Target, a HigA-family addiction module antidote protein from Oceanospirillales (possibly one domain of it): MNMEGTIMTIKDHPHPGLILSKFLARRYITVGDLCTQMDIQSSHIENVLHGRRRIGALFAHRLCQAIGGKPQIWMRLQKRYDNAQQNPLP

Starting binder, a 118-residue nanobody: QVQLQESGGGLVQPGGSLRLSCAASGSSYNFGYAGWYRQVPGKERELVATIFRNGGTKFADSARGRFTISRGNAKNTVYLQMNNLKPEDTAVYYCWSLVIDDTVTDTWGQGTQVTVSS

Predicted structure:
């Protein structure tokens, strides 16, 4: 059963903002760029990228309008993170 | 699966112009965040220009003022217009895109040679 040494931890389902942060850094996209392209306050974006705020539907939609892709990908990643925080393996 | 095909490279004299094109495979593919890198033999690839899906652009210092980046009307093509070319612009130019499908991945074209020589 799920003992500490065999259980996939919260780090196996990272906050989707941390995933986004890595992609942005690799491609020279700044918080300022996203603020302009998404019309979302920089503090909101920073909180998401540092894992302090959820990626909600509005954020996901506007992110994909700026960089492409499907909002559902980001929302699925957020749901996985939320579930891991709420329901550790039995 | 997305594939990128560059075209428009070639030999040009200093001061000349070239227009590079990048076409994505697949009739429904739309470029998201995309751009152009270049590589001189023996050096690492360097950023030249990028474009957001909404049209915002960024340029390396070496390209600013001489190059422009744009999308085609169908949004499955990205262009790099290079003006006032210099010998130091000689490189292989690579199209790049962030492909967001069921995953988030980078994709690169095969490259097109640009040679600026008197």
């Amino acid at each position: 059963m799920n003992m500490e040494g065999t259980i996939m931890t919260i780090k196996d389902h990272p906050h989707p903002g941390l995933i986004l942060s890595k992609f942005l850094a690799r491609r020279y996209i700044t918080v300022g760029d996203l603020c302009t392209q998404m019309d979302i306050q920089s503090s909101h974006i920073e909180n998401v990228l540092h894992g302090r705020r959820r990626i909600g539907a509005l954020f996901a939609h506007r992110l994909c309008q700026a960089i492409g892709g499907k909002p559902q990908i980001w929302m699925r990643l957020q749901k996985r993170y939320d579930n891991a925080q709420q329901n550790p393996l039995p | 699966q997305v594939q990128l095909q560059e075209s428009g490279g070639g030999l040009v004299q200093p001061g000349g112009s070239l227009r590079l094109s990048c076409a994505a495979s697949g009739s429904s593919y739309n470029f998201g965040y995309a751009g152009w890198y270049r590589q001189v033999p023996g050096k690492e690839r360097e950023l030249v220009a990028t474009i957001f899906r909404n049209g915002g652009t960024k340029f390396a210092d070496s390209a600013r003022g001489r190059f422009t980046i744009s999308r085609g009307n169908a949004k499955n093509t990205v262009y790099l217009q290079m003006n006032n070319l210099k010998p130091e612009d000689t490189a292989v130019y690579y199209c790049w895109s962030l492909v967001i499908d069921d995953t988030v991945t980078d994709t690169w074209g095969q490259g097109t040679q640009v040679t600026v020589s008197s």

The site was largely helical, with hydrophobic target residues F23, I29, I67 and I73 bordered by polar R27, D33 and Q37. The nanobody met it with CDR1 (Y33), CDR2 (F52, R53, N54, K58) and CDR3 (W96, L98, I100, V104, D106). Numbering is sequential along each chain and follows no antibody scheme.

All structures and effects on binding described here came from computational prediction, not from laboratory measurement. Each variant was built on the best design so far, the incumbent, and compared with it. Mutations always refer to the binder.

## Variant 1

Y33→Q was paired with D101→W. Y33 had packed against target R27, I29 and I67 and hydrogen-bonded to the backbone at R27 and I67, while D101 only grazed target I73. In the model, the pair made the binder less sticky, and it was dropped. No reliable pose emerged. Polar glutamine may have suited the two isoleucines poorly, though the tryptophan could also have been responsible.

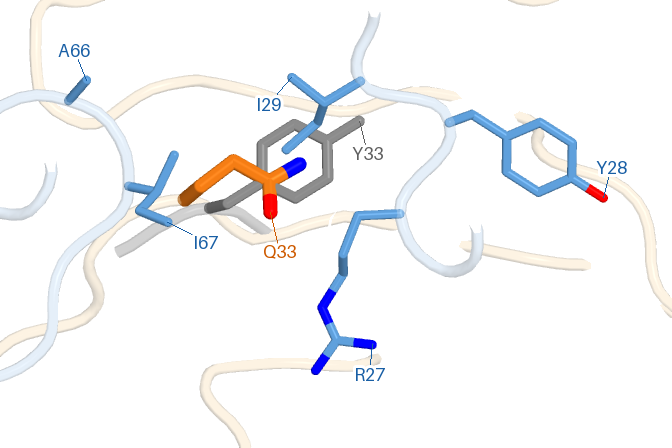
Y33→Q near target R27, I29 and I67, with the old side chain gray, the new one orange and target residues blue. Each close-up shows one of several predicted models, with close polar atoms joined by dashes; a bond that most other predictions lack is treated as absent in the text.

## Variant 2

F52→Y came with I100→L. F52 had rested on target I29, D33, Q37 and I67, and I100 on target I67, G69 and I73. The variant was predicted to bind less potently than the incumbent and was set aside. The model could not place it with confidence. Burying tyrosine's hydroxyl may have been costly, but neither mutation was tested alone.

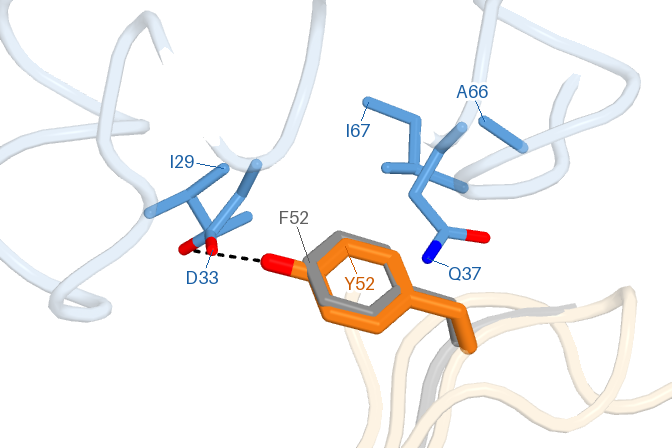
F52→Y beside target I29, D33, Q37 and I67.

## Variant 3

F52→L alone replaced the ring lying between target I29 and I67 with a branched aliphatic group. Predicted binding went sharply downward, and F52 stayed. There was no trustworthy pose to inspect. Since leucine is also hydrophobic, the ring's size or flat shape probably mattered.

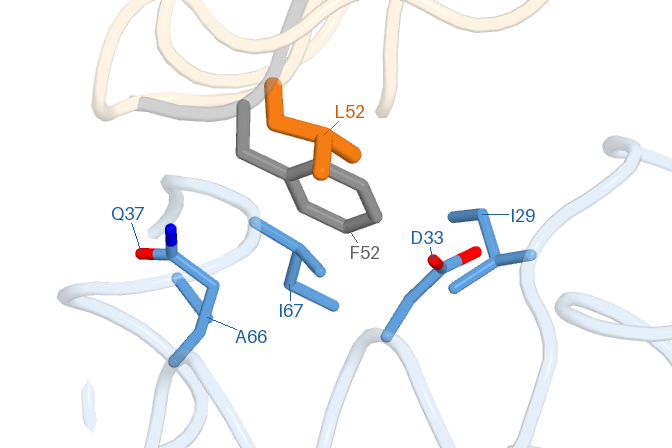
F52→L with target I29, Q37 and I67.

## Variant 4

R53→T was combined with D101→H. R53 had packed on target Q65 and G68 and hydrogen-bonded to the backbone at C64 and A66; D101 brushed target I73. The modelled binder became less sticky, so the incumbent stood. T53 bonded to the target backbone at A66 and G68 but lost the packing, and H101 only skimmed target K70 and I73. Losing a long, positive side chain at 53 may have hurt, though its share was not isolated.

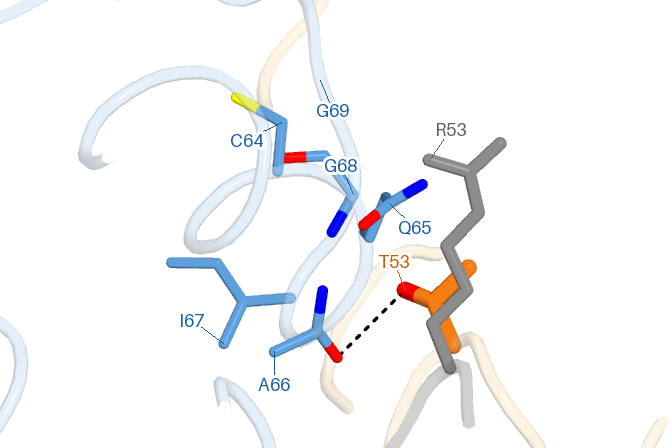
R53→T along target C64 to G69.

## Variant 5

I100→V shortened a CDR3 side chain that touched target I67, G69 and I73. Predicted potency was about equal to the incumbent's, and isoleucine was retained. V100 gave up target I67 but picked up W74, so one hydrophobic contact seemingly compensated for another.

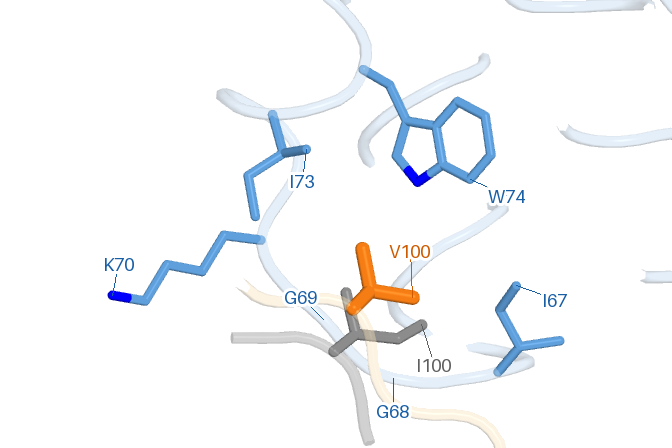
I100→V near target I67, G69, I73 and W74.

## Variant 6

Y33→L and R53→K were made together. Y33 had spanned target R27, I29 and I67, and R53 had run along the target's C64 to G68 stretch. Predicted binding moved strongly upward, and this became the incumbent.

L33 kept the packing on target I29 and I67 and the main-chain bond to I67, while K53 kept only its main-chain bond to target A66. Binder Y37 and W108, both in the framework, now packed on target R27, and binder D106 met target F23; binder F52 left target D33. The smaller leucine may have let the framework close in on R27, although the credit belonged to the pair.

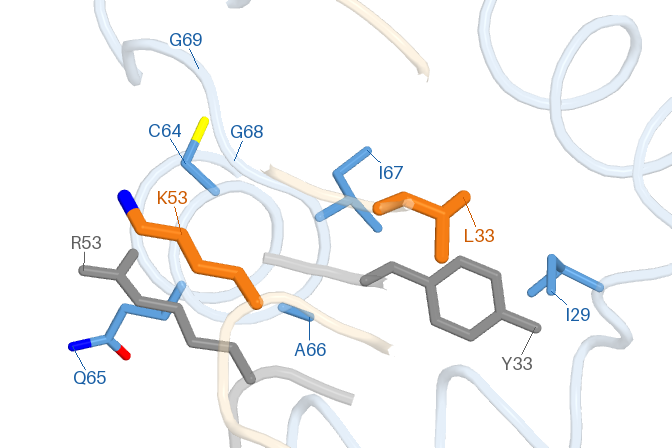
Y33→L and R53→K with target I29 and C64 to G69.

## Variant 7

A34→V enlarged a CDR1 residue that had no steady contact with the target. The computed binder was stickier, and the mutation was carried forward. V34 made no steady contact either, but binder Y37 gained a hydrogen bond to the backbone of target R27. The effect was presumably indirect, perhaps through better packing within the nanobody.

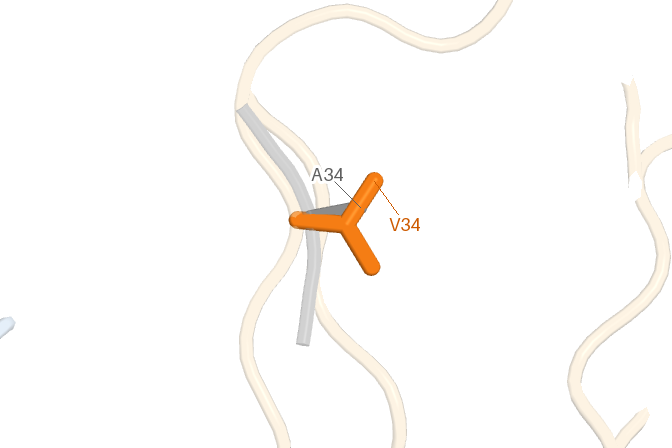
A34→V, with no target residue close enough to be drawn.

## Variant 8

L33→E was paired with T103→Y. L33 had sat on target I29 and I67, whereas T103 had no lasting contact. Relative to the incumbent, the variant was predicted to be far less potent, and it was discarded.

E33 formed a salt bridge with target R27, and Y103 reached target M1 and N2. However, the pose shifted, and binder I100 lost target I67, G69 and I73. The new contacts apparently could not repay that loss or the cost of placing a charge against isoleucines.

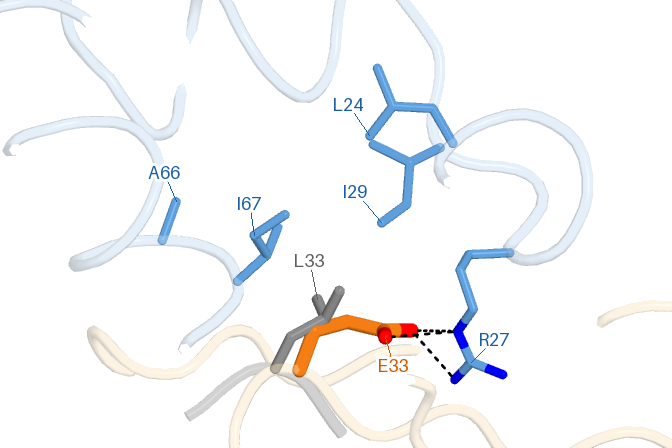
L33→E among target L24, R27, I29 and I67.

## Variant 9

G56→L and D101→S altered residues at the rim, which had lightly touched target Q37 and I73, respectively. The direction of predicted binding was downward, and neither was kept. L56 packed on Q37, and S101 remained marginal. These contacts did not explain the decline; CDR2 may have needed glycine's backbone freedom.

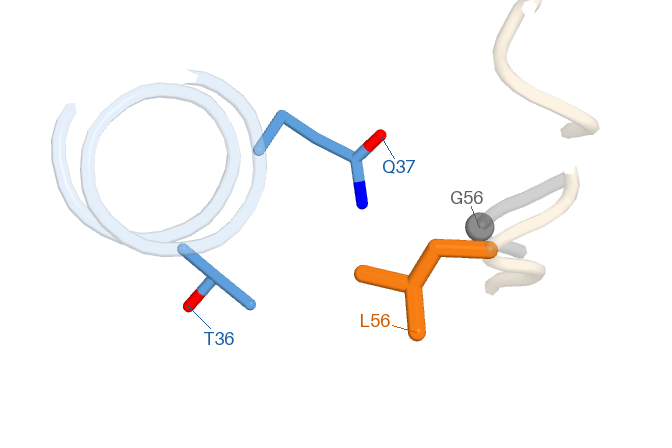
G56→L next to target T36 and Q37.

## Variant 10

F52→W enlarged the ring that now lay against target I29, Q37, A66 and I67. In the prediction, the binder was about as sticky as before, and phenylalanine remained. W52 held those contacts and added target D33 and L34. The site seemed to accept a larger aromatic group without rewarding it.

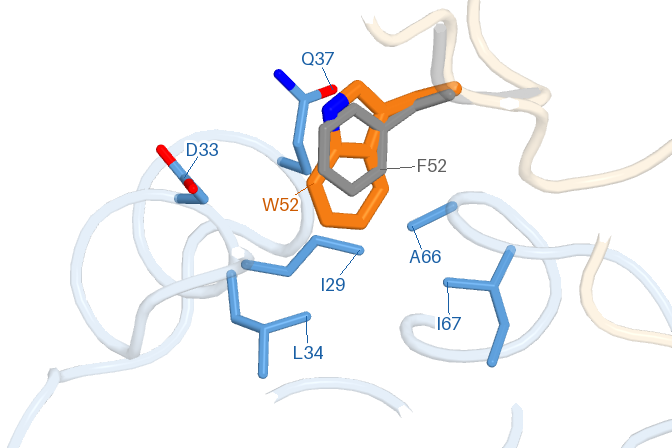
F52→W with target I29, D33, L34, Q37, A66 and I67.

## Variant 11

I100→L, T105→S and D106→E all fell in CDR3. I100 had packed on target I67, G69, I73 and W74; T105 grazed target F23, and D106 packed on it. The variant was predicted to bind more potently and became the incumbent.

L100 exchanged target I73 for G68, and S105 stayed peripheral. E106 kept F23 and formed salt bridges with target R26 and R27. Glutamate's extra reach toward the arginines was a plausible cause, though it was not tested separately.

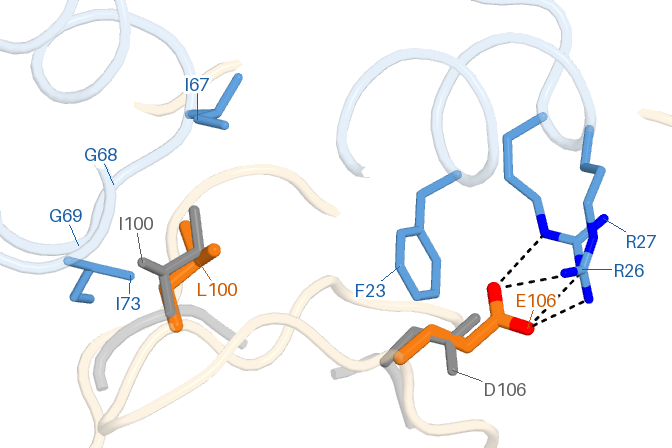
I100→L and D106→E with target F23, R26, R27, I67 and G69.

## Variant 12

L33→M, L100→W and D101→W were introduced together. L33 had contacted target I29 and I67, L100 had covered target I67 to G69 and W74, and D101 had skimmed target I73 and R76. Modelled binding went down, leaving the incumbent in place.

M33 added target F23, W100 traded target W74 for I73, and W101 made little contact. Binder V104 lost target I19 and F23, and binder Y37 lost its bond to target R27. The added bulk may have displaced these neighbors.

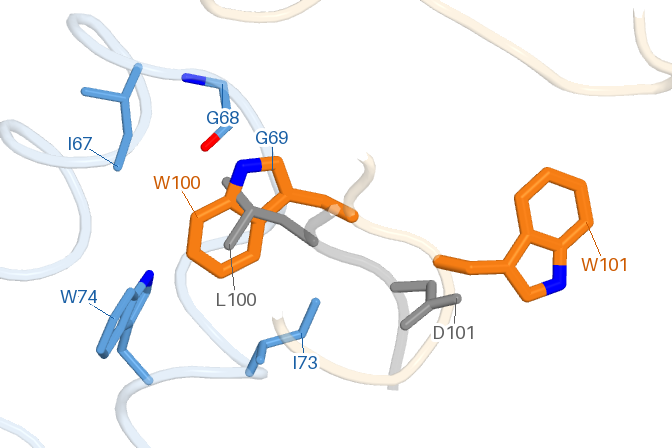
L100→W and D101→W near target I67, G69, I73 and W74.

## Variant 13

L100→V came with D101→E. The leucine had lain on target I67 to G69 and W74, with the aspartate at the edge near target I73 and R76. The pair left predicted stickiness roughly unchanged and was not adopted. V100 packed on target G69, I73 and W74 and made a main-chain bond to K70, while E101 stayed at the fringe. Again, this patch appeared to tolerate different modest aliphatic side chains.

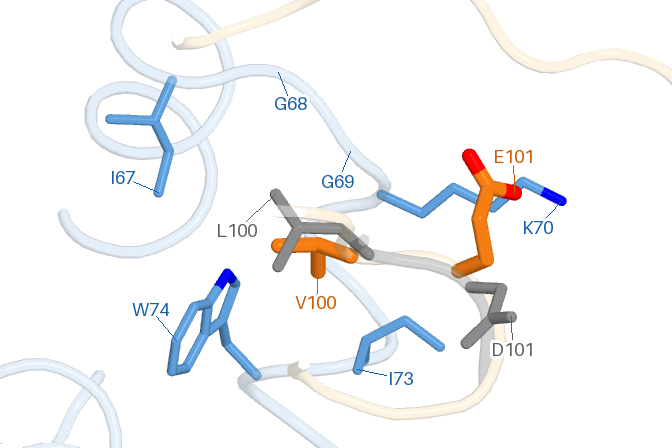
L100→V and D101→E beside target G69, K70, I73 and W74.

## Variant 14

F52→I replaced the ring contacting target I29, Q37 and A66 with a β-branched side chain. Predicted potency fell far below the incumbent's, and the mutation was rejected. I52 lost target A66, binder N54 lost its bond to the target Q37 backbone, and binder Y37 slipped from target R27 to R26. Together with the leucine and tryptophan results, this suggested that an aromatic ring here helped seat the wider interface.

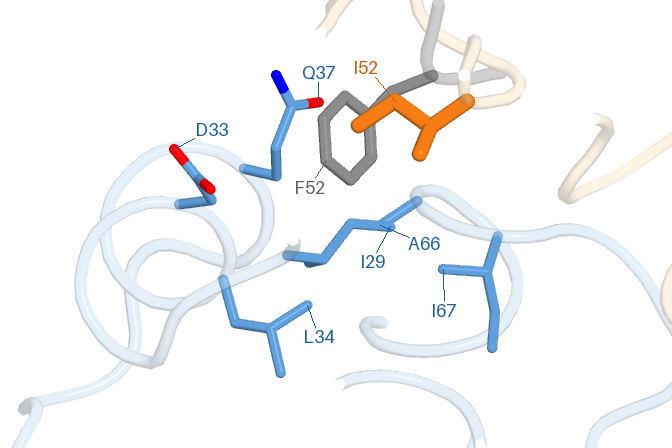
F52→I with target I29, Q37, A66 and I67.

## Variant 15

K53→Y, G56→Y and L100→D were combined. K53 had bonded to the backbone of target A66, G56 had brushed target Q37, and L100 had packed on target I67 to G69 and W74. Computed binding dropped steeply, and none was kept.

Y53 added packing on target I67 and G68, Y56 hydrogen-bonded to target D33, and D100 formed a salt bridge with target K70. Yet position 100 left its hydrophobic patch, and binder Y37 and N54 lost their bonds to the target backbone at R27 and Q37. Those losses probably outweighed the gains, with no single mutation identifiable as the cause.

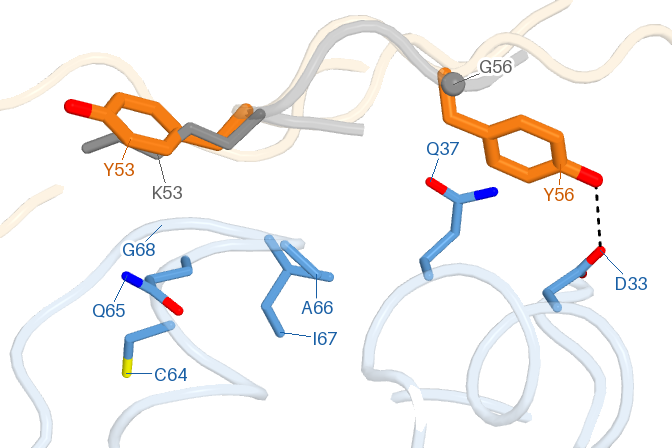
K53→Y and G56→Y near target D33, Q37, A66, I67 and G68.

## Variant 16

G32→V and G56→T accompanied L100→I. G32 had grazed target I67 and G68, G56 had grazed target Q37, and L100 had rested on target I67 to G69 and W74. The modelled binder was much less sticky, and the incumbent held.

V32 and T56 packed on the residues the glycines had grazed, and I100 regained target I73, but binder N54 again lost its bond to target Q37. Isoleucine had served at 100 earlier, so strain from β-branched residues at the glycine positions seemed the likelier cause.

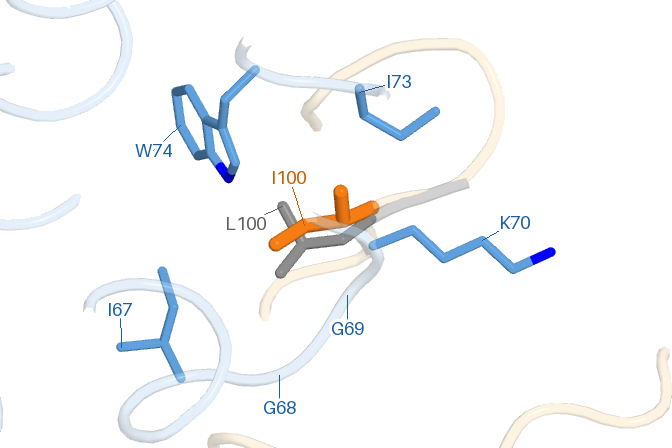
L100→I with target I67, G69, I73 and W74.

## Variant 17

G32→P was paired with T103→G. G32 had lain just within reach of target I67 and G68, and T103 of target R76. The variant was predicted to be more potent than the incumbent and replaced it.

Both new residues touched the target only lightly. Binder Y37 gained target Y28, binder T50 gained target I29 and binder F52 regained target I67, while binder L33 lost target I29. Proline may have stiffened CDR1, or glycine may have eased the CDR3 turn; the two were not separated.

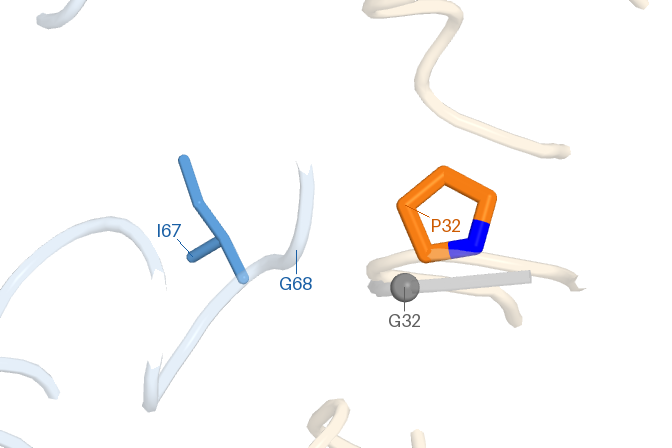
G32→P beside target I67 and G68.

## The resulting design

The overall best was variant 17, carrying G32→P, Y33→L, A34→V, R53→K, I100→L, T103→G, T105→S and D106→E. It had a confidently modelled interface and was predicted to bind far better than the start.

Final sequence: QVQLQESGGGLVQPGGSLRLSCAASGSSYNFPLVGWYRQVPGKERELVATIFKNGGTKFADSARGRFTISRGNAKNTVYLQMNNLKPEDTAVYYCWSLVLDDGVSETWGQGTQVTVSS

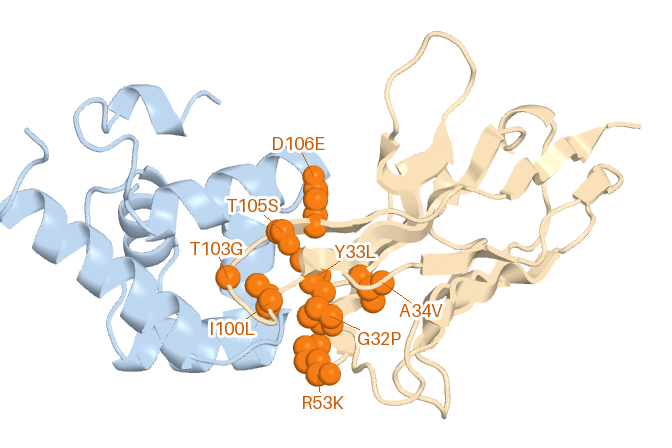
The final complex, with the target pale blue, the binder pale orange and side chains that differ from the start as orange spheres.

## What the target wanted

The predictions favored a hydrophobic center around target I29 and I67, with phenylalanine or tryptophan at binder position 52 and leucine at 33. A modest aliphatic residue at binder 100 suited the surface around target G69, while binder L98 and V104 covered target F23. Lysine at binder 53 and valine at 34 accompanied this arrangement, the valine without steady contact of its own.

At the edges, the favored design engaged target R27 with binder Y37, W96, W108 and a long acidic side chain at 106. Binder K58 paired with target D33, and binder N54 hydrogen-bonded to target Q37. Of these positions only 106 was mutated, so the others' importance was inferred from contacts.

The clearest thing to avoid was an aliphatic residue at binder 52. Variants with polar residues at 33, aspartate or tryptophan at 100, or any tested replacement of G56 also had weaker predicted binding, though always alongside other mutations. The predictions favored new salt bridges or rim contacts only when the hydrophobic center and the backbone hydrogen bonds were preserved.